The target was a bacterial molybdopterin synthase sulfur carrier subunit: MKILFFGRLKDITGVEEIEINGHENLESLKKFLIEKFPGLRREVFTIAINFEIAGDDIKLKQDDEIALLPPIAGG

The starting binder was a nanobody (VHH): QVQLQESGGGLVQPGGSLRLSCAASGRTSSTLAMSWFRQAPGKEREFVAVAYVRGGIKFYADSVQGRFTVSRDDAKNTVYLQMNSLKPEDTAVYYCAIYLEDNRTPEPDYWGQGTQVTVSA

This is the structural model for those sequences.
């Protein structure tokens, strides 16, 4: 699965994107990302899956594209 | 500094369509997203739609989902709002706004001057 970082989140991770093995849910994915990029622990961000804002109970697929977005208007 | 110029507003009957445009000029190479807001008389300004420069990512307010489409022409630094199936409650001043890559707040970095959309029989 591909993970995209936007805005200030790119500065924290140092990369625009990464490709990783799939996770089944957002909790597992968030835990992995914070372990890999500890600076994300203190950040507030929105998650979009395949160009749509993710619900809390969304199941993830291996070919999903996931964006971490800075919190801006719209939520 | 960025300047935003909206156009395409007007008077339309219920069920009609309009297309708004917003051209950005100035330091636009660091754009994160461009968005549309609206403000009806006596109401607070509300979010309508946003288009991110990367990834094809777009979001819409619930009240316009399925009726409005936001799009962007990268070469022209222009964002569009296609408004279909317009209703009287869509009547408002529509504002273009821009978020730069170094934005640190929920608020847009720059706003346009607004364009009036009126939906009336």
């Amino acid at each position: 699965m591909k993970i995209l970082f936007f805005g200030r989140l790119k500065d924290i991770t140092g990369v625009e994107e990464i490709e990783i093995n799939g996770h089944e849910n957002l909790e597992s994915l968030k835990k992995f990302l914070i372990e890999k990029f500890p600076g994300l622990r203190r950040e507030v961000f929105t998650i979009a899956i395949n160009f749509e804002i993710a619900g809390d109970d969304i199941k993830l697929k291996q070919d999903d594209e996931i964006a971490l977005l800075p919190p801006i208007a719209g939520g | 500094q960025v300047q935003l110029q909206e156009s395409g507003g007007g008077l339309v009957q219920p069920g009609g369509s309009l297309r708004l445009s917003c051209a950005a000029s100035g330091r636009t190479s660091s754009t994160l997203a461009m968005s549309w807001f609206r403000q009806a008389p006596g109401k607070e300004r509300e979010f309508v739609a946003v288009a991110y420069v990367r990834g094809g990512i777009k979001f819409y307010a619930d009240s316009v989902q399925g009726r409005f489409t936001v799009s962007r022409d990268d070469a022209k630094n222009t964002v569009y709002l296609q408004m279909n199936s317009l209703k009287p409650e869509d009547t408002a001043v529509y504002y273009c706004a821009i978020y730069l890559e170094d934005n640190r707040t929920p608020e847009p970095d720059y706003w346009g001057q607004g364009t009036q959309v009126t939906v009336s029989a």

The site spanned three parts of the target. Phe6, Ala48 and Leu69 on the strands formed a hydrophobic patch with loop residues Phe51 and Ile53. Gly7 led into the helical, positively charged Arg8 and Lys10. The C-terminal tail ran from Pro70 through Ile72 and Ala73 to Gly74 and Gly75.

At the start, the binder's CDR2 covered the patch, while CDR3 reached both the charged residues and the tail. Residues are numbered sequentially along each chain, not by an antibody scheme. All structures and outcomes here were predicted by computer, and none was measured in an experiment.

## Design 1: L32A

For predicted binding to the target, L32A was harmful. In CDR1, Leu32 had rested against the target's Phe6. Alanine's methyl group may have been too short to reach that ring, but the model could not place this design with confidence. The starting sequence remained the current lead.

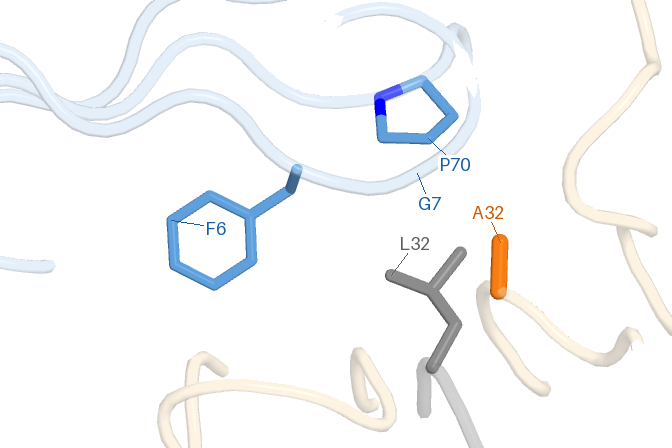
L32A near the target's Phe6, Gly7 and Pro70, with the old side chain in gray, the new one in orange and target residues in blue. Each close-up shows one of several predicted models, with close polar atoms joined by dashes; the text follows the consensus of the predictions, so the two can differ.

## Design 2: Y52H, R54L, I57F and K58Y

Together, Y52H, R54L, I57F and K58Y likely disfavored complex formation, and by a wide margin. The binder's Tyr52, Arg54 and Ile57 had all touched the target's Phe6, while Lys58 only grazed Phe51. Rebuilding so much of CDR2 left no reliable binding geometry, and no single mutation could be blamed.

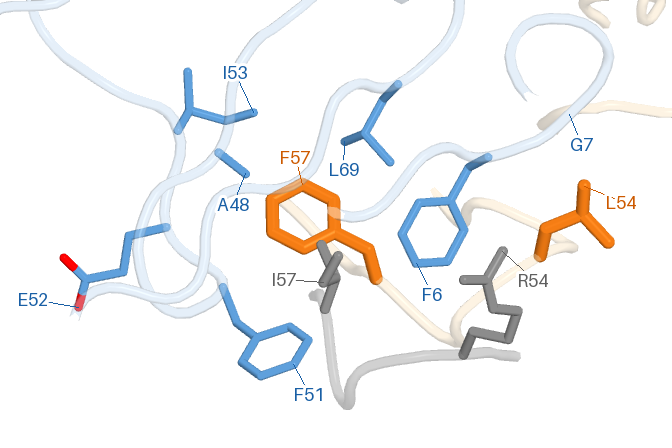
I57F and R54L near the target's Phe6, Phe51, Ile53 and Leu69.

## Design 3: R54K

With the current lead as the baseline, R54K lowered predicted affinity. The binder's Arg54 had packed against the target's Phe6 and hydrogen-bonded to the backbone of Phe5 and Glu16, despite the like charge of Lys10 nearby. Lysine keeps the charge but lacks arginine's flat, branched hydrogen-bonding group. That may have mattered, although the new complex was too uncertain to tell.

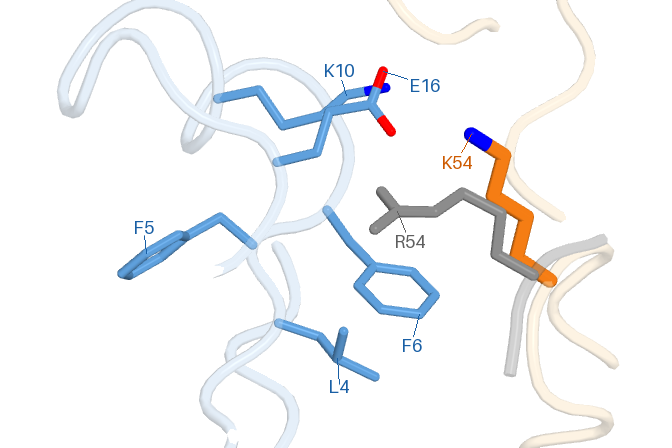
R54K beside the target's Phe5, Phe6, Lys10 and Glu16.

## Design 4: Y52K

Y52K greatly weakened predicted binding. The binder's Tyr52 had sat among the target's Phe6, Leu69 and Ile72, bridging patch and tail. No dependable structure emerged, but a flexible, charged lysine was plausibly a poor substitute for a ring in such nonpolar surroundings.

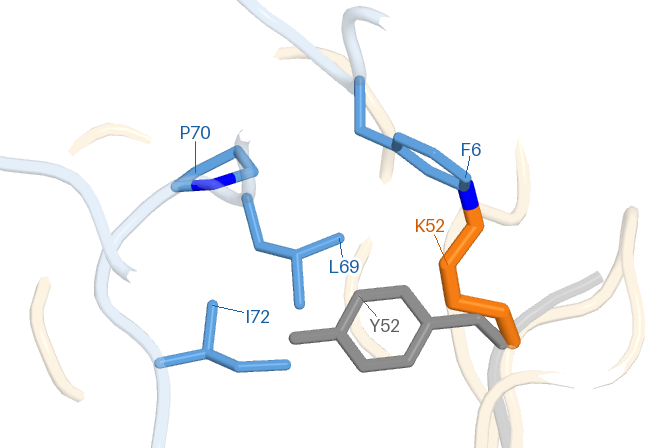
Y52K laid onto the earlier design's pose, with the target's Phe6, Leu69, Pro70 and Ile72.

## Design 5: F59H

Predicted binding improved after F59H. In CDR2, Phe59 had lain against the target's Ala48, Glu52, Ile53 and Leu69. Histidine kept only the Ile53 contact but added a hydrogen bond to the backbone of Gly74. The binder's Ile57 also reached Ala48, and its Pro106 met Ile72. A smaller, polar ring seemed to suit this border between patch and tail, and the design became the current lead.

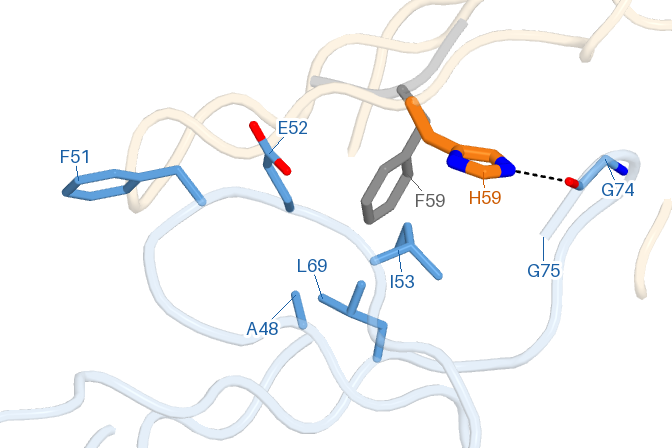
F59H with the target's Ala48, Ile53, Leu69 and Gly74.

## Design 6: L32Y, Y52F, G55Y and P106T

The combination of L32Y, Y52F, G55Y and P106T was very harmful to predicted binding. It put bulky rings at binder positions 32 and 55, near the target's Phe6 and Phe51 respectively, removed the hydroxyl of Tyr52, and replaced a proline lying against the tail. Crowding was one possible cause, but without a trustworthy structure the effects could not be separated.

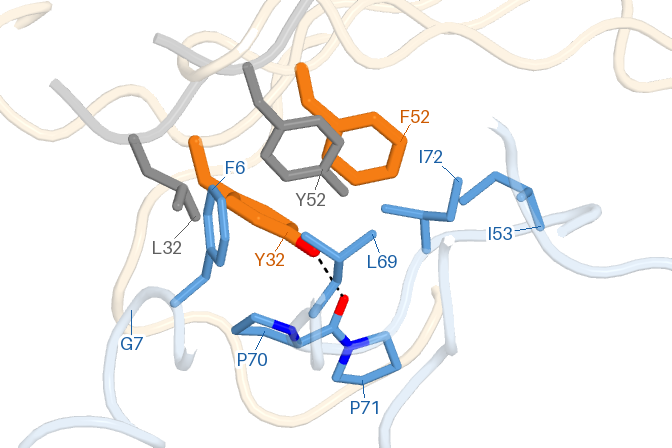
Y52F and L32Y near the target's Phe6, Leu69, Pro70 and Ile72.

## Design 7: R54G, K58Y, Y99L and R104L

As a group, R54G, K58Y, Y99L and R104L likely disfavored complex formation. Gly54 kept none of arginine's contacts, and Tyr58, like the lysine, only brushed the target's Phe51. In CDR3, Leu99 lost tyrosine's hydrogen bond to the target's Ala73 backbone and barely reached Ile72, while Leu104 gave up a salt bridge to Asp11. The binder shifted, and its new tail contacts apparently did not repay these losses.

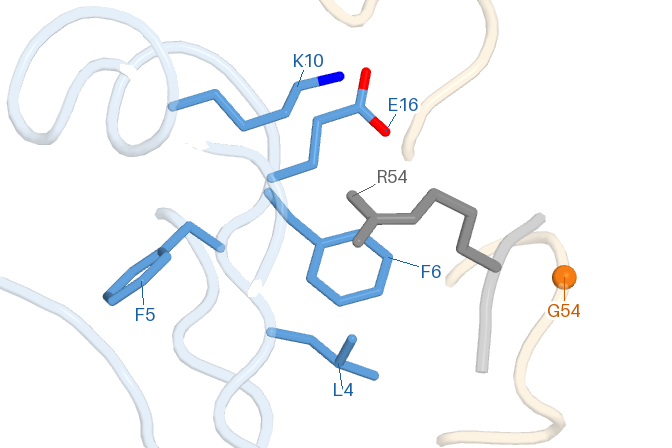
R54G beside the target's Phe5, Phe6, Lys10 and Glu16.

## Design 8: E101D

Relative to the current lead, E101D kept predicted affinity near baseline. In CDR3, Glu101 had formed a salt bridge with the target's Lys10 and a hydrogen bond to the Gly7 backbone. The shorter aspartate kept the bridge, packed against Gly7 and made a backbone hydrogen bond with Arg8. Either acid seemed to serve, and the mutation was not carried forward at this point.

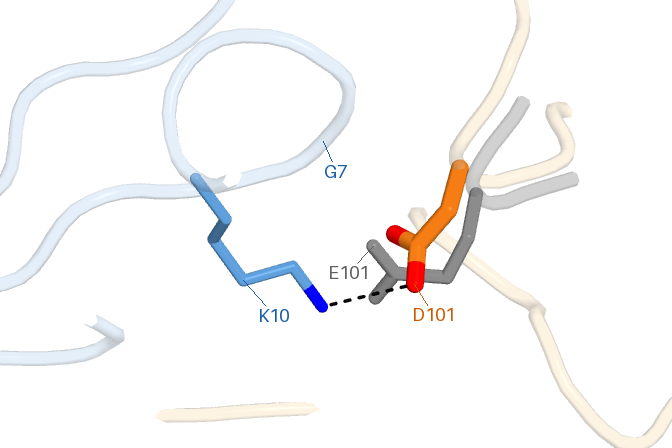
E101D next to the target's Gly7 and Lys10.

## Design 9: Y99I

Y99I weakened predicted binding. Isoleucine still touched the target's Ile72 but could not replace tyrosine's hydrogen bond to the Ala73 backbone. The binder's Phe47 and His59 also lost Gly74, and Pro106 lost Ile72. In this setting, the tyrosine appeared to help position the tail for its neighbors.

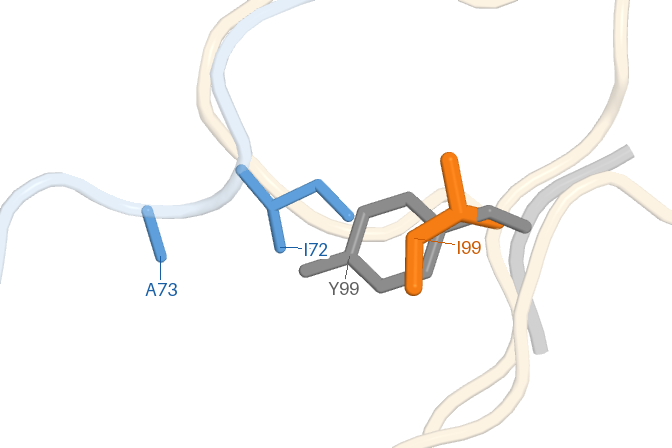
Y99I with the target's Ile72 and Ala73.

## Design 10: G55A

Predicted binding remained comparable after G55A. The added methyl group in CDR2 packed against the target's Phe51, which glycine had only skimmed. The binder's Val50 gained contact with Ile72, but Tyr52 lost it, and His59 lost its hydrogen bond to Gly74. These changes may have canceled out, and the current lead stood.

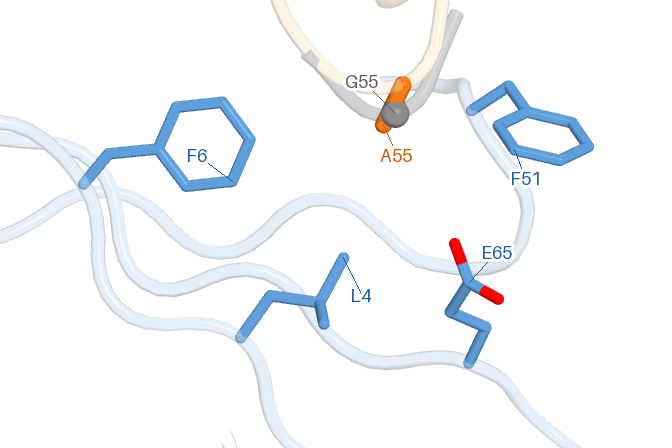
G55A near the target's Phe6, Phe51 and Glu65.

## Design 11: G55A, I57V and R104E

For predicted binding, G55A, I57V and R104E together were beneficial. Ala55 now met the target's Phe6, while Val57 traded Phe6 for Ile53 and kept Ala48, Phe51 and Leu69. Glu104 gave up the salt bridge to Asp11 but still lay against Arg8, replacing a like charge with an opposite one.

The binder's Phe47 gained Ile72 and Gly75, and Tyr52 hydrogen-bonded to the Pro70 backbone, although Leu32 and Tyr52 left Phe6 and Phe37 left Ala73. Since G55A alone had been neutral, the gain probably required at least one of the other mutations. All three entered the current lead.

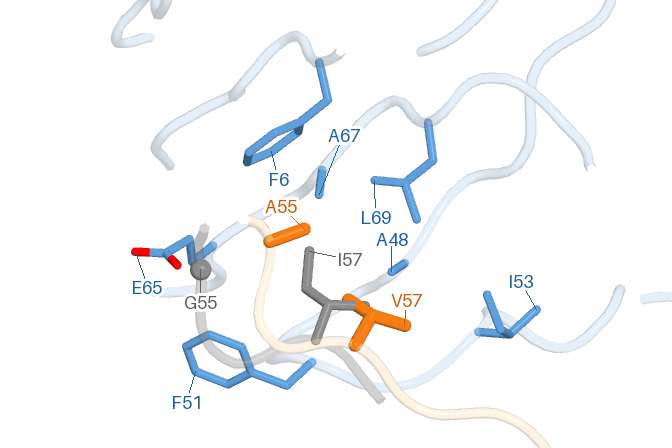
I57V and G55A with the target's Phe6, Ala48, Phe51, Ile53 and Leu69.

## Design 12: V50T, Y99I, E101D and P106G

Combined, V50T, Y99I, E101D and P106G likely favored complex formation. Thr50 and Ile99 both stayed against the target's Ile72. Gly106 lost proline's packing but kept the backbone hydrogen bond to Ala73, while Asp101 lost the Lys10 salt bridge and made only glancing contacts. The binder's Phe37 gained Ile72 and Glu107 gained Ala73, though His59 left Gly75.

The tail may have settled better into the reshaped surface. Y99I had been unfavorable alone in an earlier lead, so its effect probably depended on its neighbors. All four mutations joined the current lead.

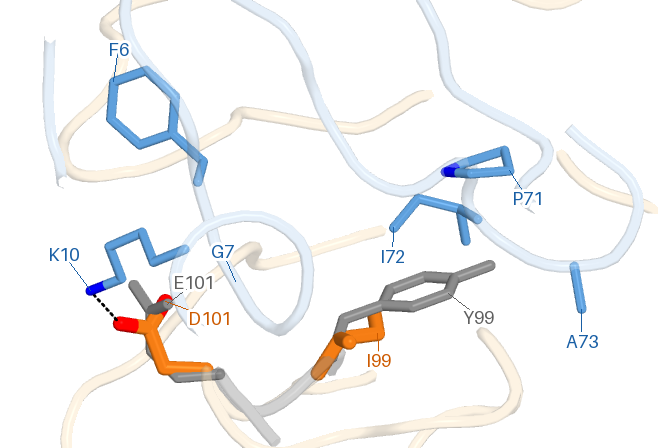
E101D and Y99I with the target's Gly7, Lys10, Ile72 and Ala73.

## Design 13: Y52V, R54N, A55G and E104G

Against the current lead, Y52V, R54N, A55G and E104G sharply lowered predicted affinity. Val52 still touched the target's Leu69 but lost Ile72 and the hydrogen bond to Pro70. Neither Asn54 nor Gly55 made steady contact, and the binder's Phe37 and Phe47 both let go of Ile72. A backbone hydrogen bond from Gly104 to Arg8 and a new contact between Leu32 and Ile72 apparently could not compensate.

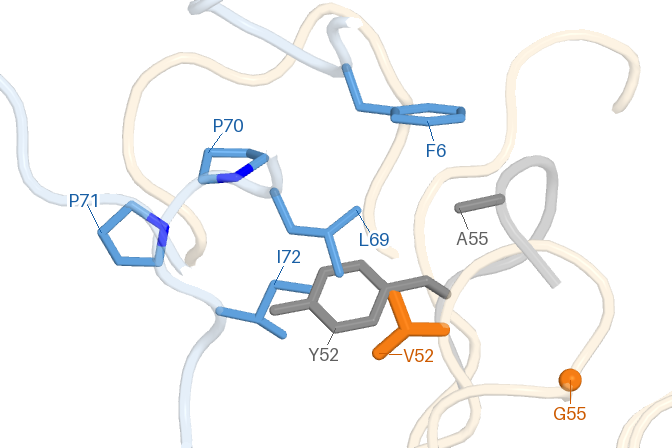
Y52V and A55G near the target's Phe6, Leu69, Pro70 and Ile72.

## Design 14: Y52F, A55S, D101N and E104S

Y52F, A55S, D101N and E104S together weakened predicted binding severely. They removed the hydroxyl of Tyr52, which had hydrogen-bonded to the target's Pro70, put a polar group where Ala55 had met Phe6, and neutralized the acids near Arg8 and Lys10. Any of these could have contributed, as the model found no convincing arrangement.

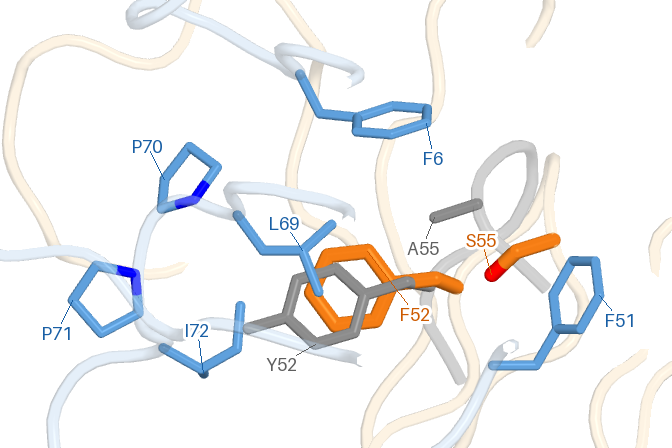
Y52F and A55S laid onto the earlier design's pose, with the target's Phe6, Leu69, Pro70 and Ile72.

## Design 15: G56V

Predicted binding deteriorated after G56V. Like glycine, valine scarcely touched the target's Phe51. The binder's Arg54 regained Phe6, but Phe37 and Phe47 lost Ile72. The local contacts did not explain this; perhaps CDR2 needed backbone angles that glycine adopts easily and valine resists.

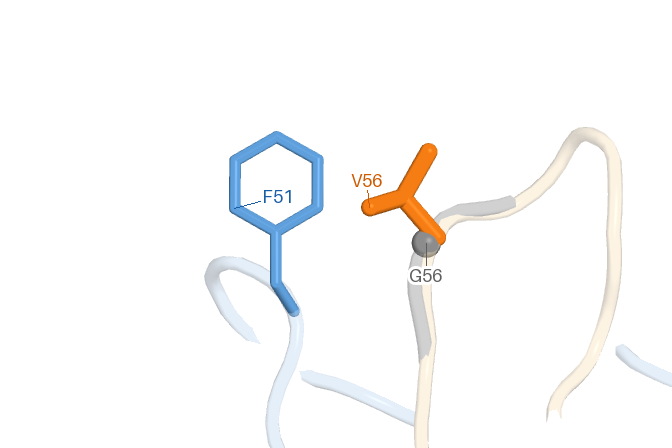
G56V beside the target's Phe51.

## Design 16: V57Y, H59L and I99N

Jointly, V57Y, H59L and I99N were very harmful to predicted binding. Tyr57 stayed on the patch but exchanged the target's Phe51 for Glu52, Leu59 hardly reached Ile53, and Asn99 set a polar amide against Ile72. The binder's Phe37 and Phe47 again lost Ile72, suggesting a disturbed fit around the tail.

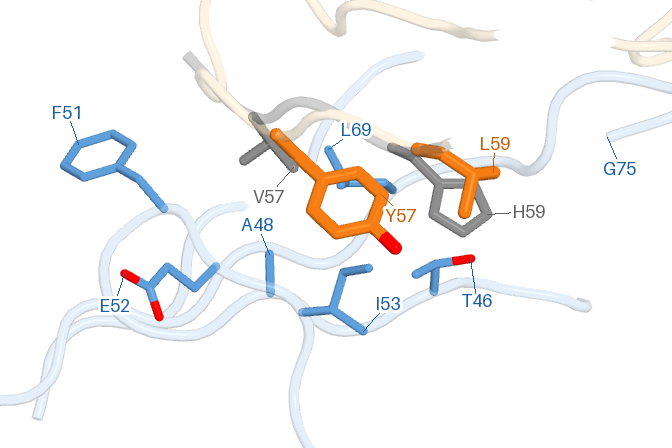
V57Y and H59L with the target's Ala48, Phe51, Glu52, Ile53 and Leu69.

## Design 17: T50Q

T50Q likely disfavored complex formation to a large degree. Glutamine touched the target's Ile72, as threonine had, but the binder's Phe47 lost that contact. Valine and threonine had both been accommodated at position 50, so the longer polar side chain may have crowded the space around Ile72.

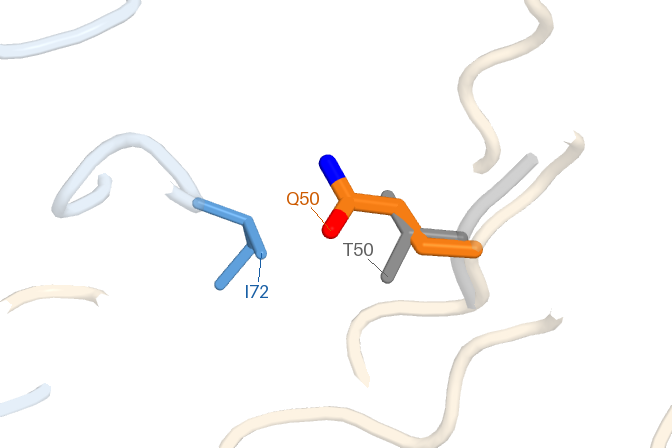
T50Q against the target's Ile72.

## What the predictions favored

Design 12 was the best overall, with a confidently modeled interface and far better predicted binding than the start. It carried V50T, G55A, I57V, F59H, Y99I, E101D, R104E and P106G.

Its sequence was: QVQLQESGGGLVQPGGSLRLSCAASGRTSSTLAMSWFRQAPGKEREFVATAYVRAGVKHYADSVQGRFTVSRDDAKNTVYLQMNSLKPEDTAVYYCAIILDDNETGEPDYWGQGTQVTVSA

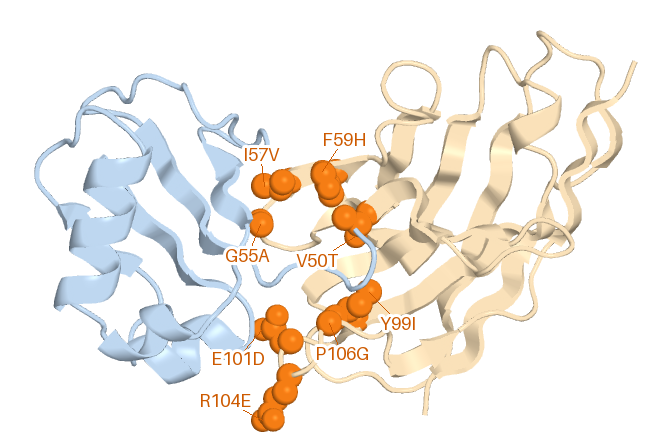
The final complex, with the target in pale blue, the binder in pale orange and side chains that differ from the start as orange spheres.

Above all, the predictions favored a snug, mostly hydrophobic seat for the target's Ile72. The binder built it from framework residues Phe37 and Phe47, a compact Thr50, Tyr52 and Ile99. Leu32 met the target's Pro70, and Gly106 held Ala73 through a backbone hydrogen bond. Tyr52 also packed against Leu69 and hydrogen-bonded to Pro70. Every design that replaced it fared far worse, though only lysine was tested alone.

On the target's hydrophobic patch, the favored binder residues were modest in size: Ala55 against Phe6, Val57 across Ala48, Phe51, Ile53 and Leu69, and His59 beside Ile53. Acids at binder positions 101 and 104 complemented the target's Arg8 and Lys10, but made little final contact, so their value was less certain.

The predictions argued against shrinking Leu32, lengthening the side chain at 50, putting a charge at 52 or a branched residue at 56. Designs that replaced Arg54 or put an aromatic ring at 57 also fared worse, mostly alongside other mutations. In the later designs, the recurring warning sign was the binder's Phe47 losing its hold on the target's Ile72.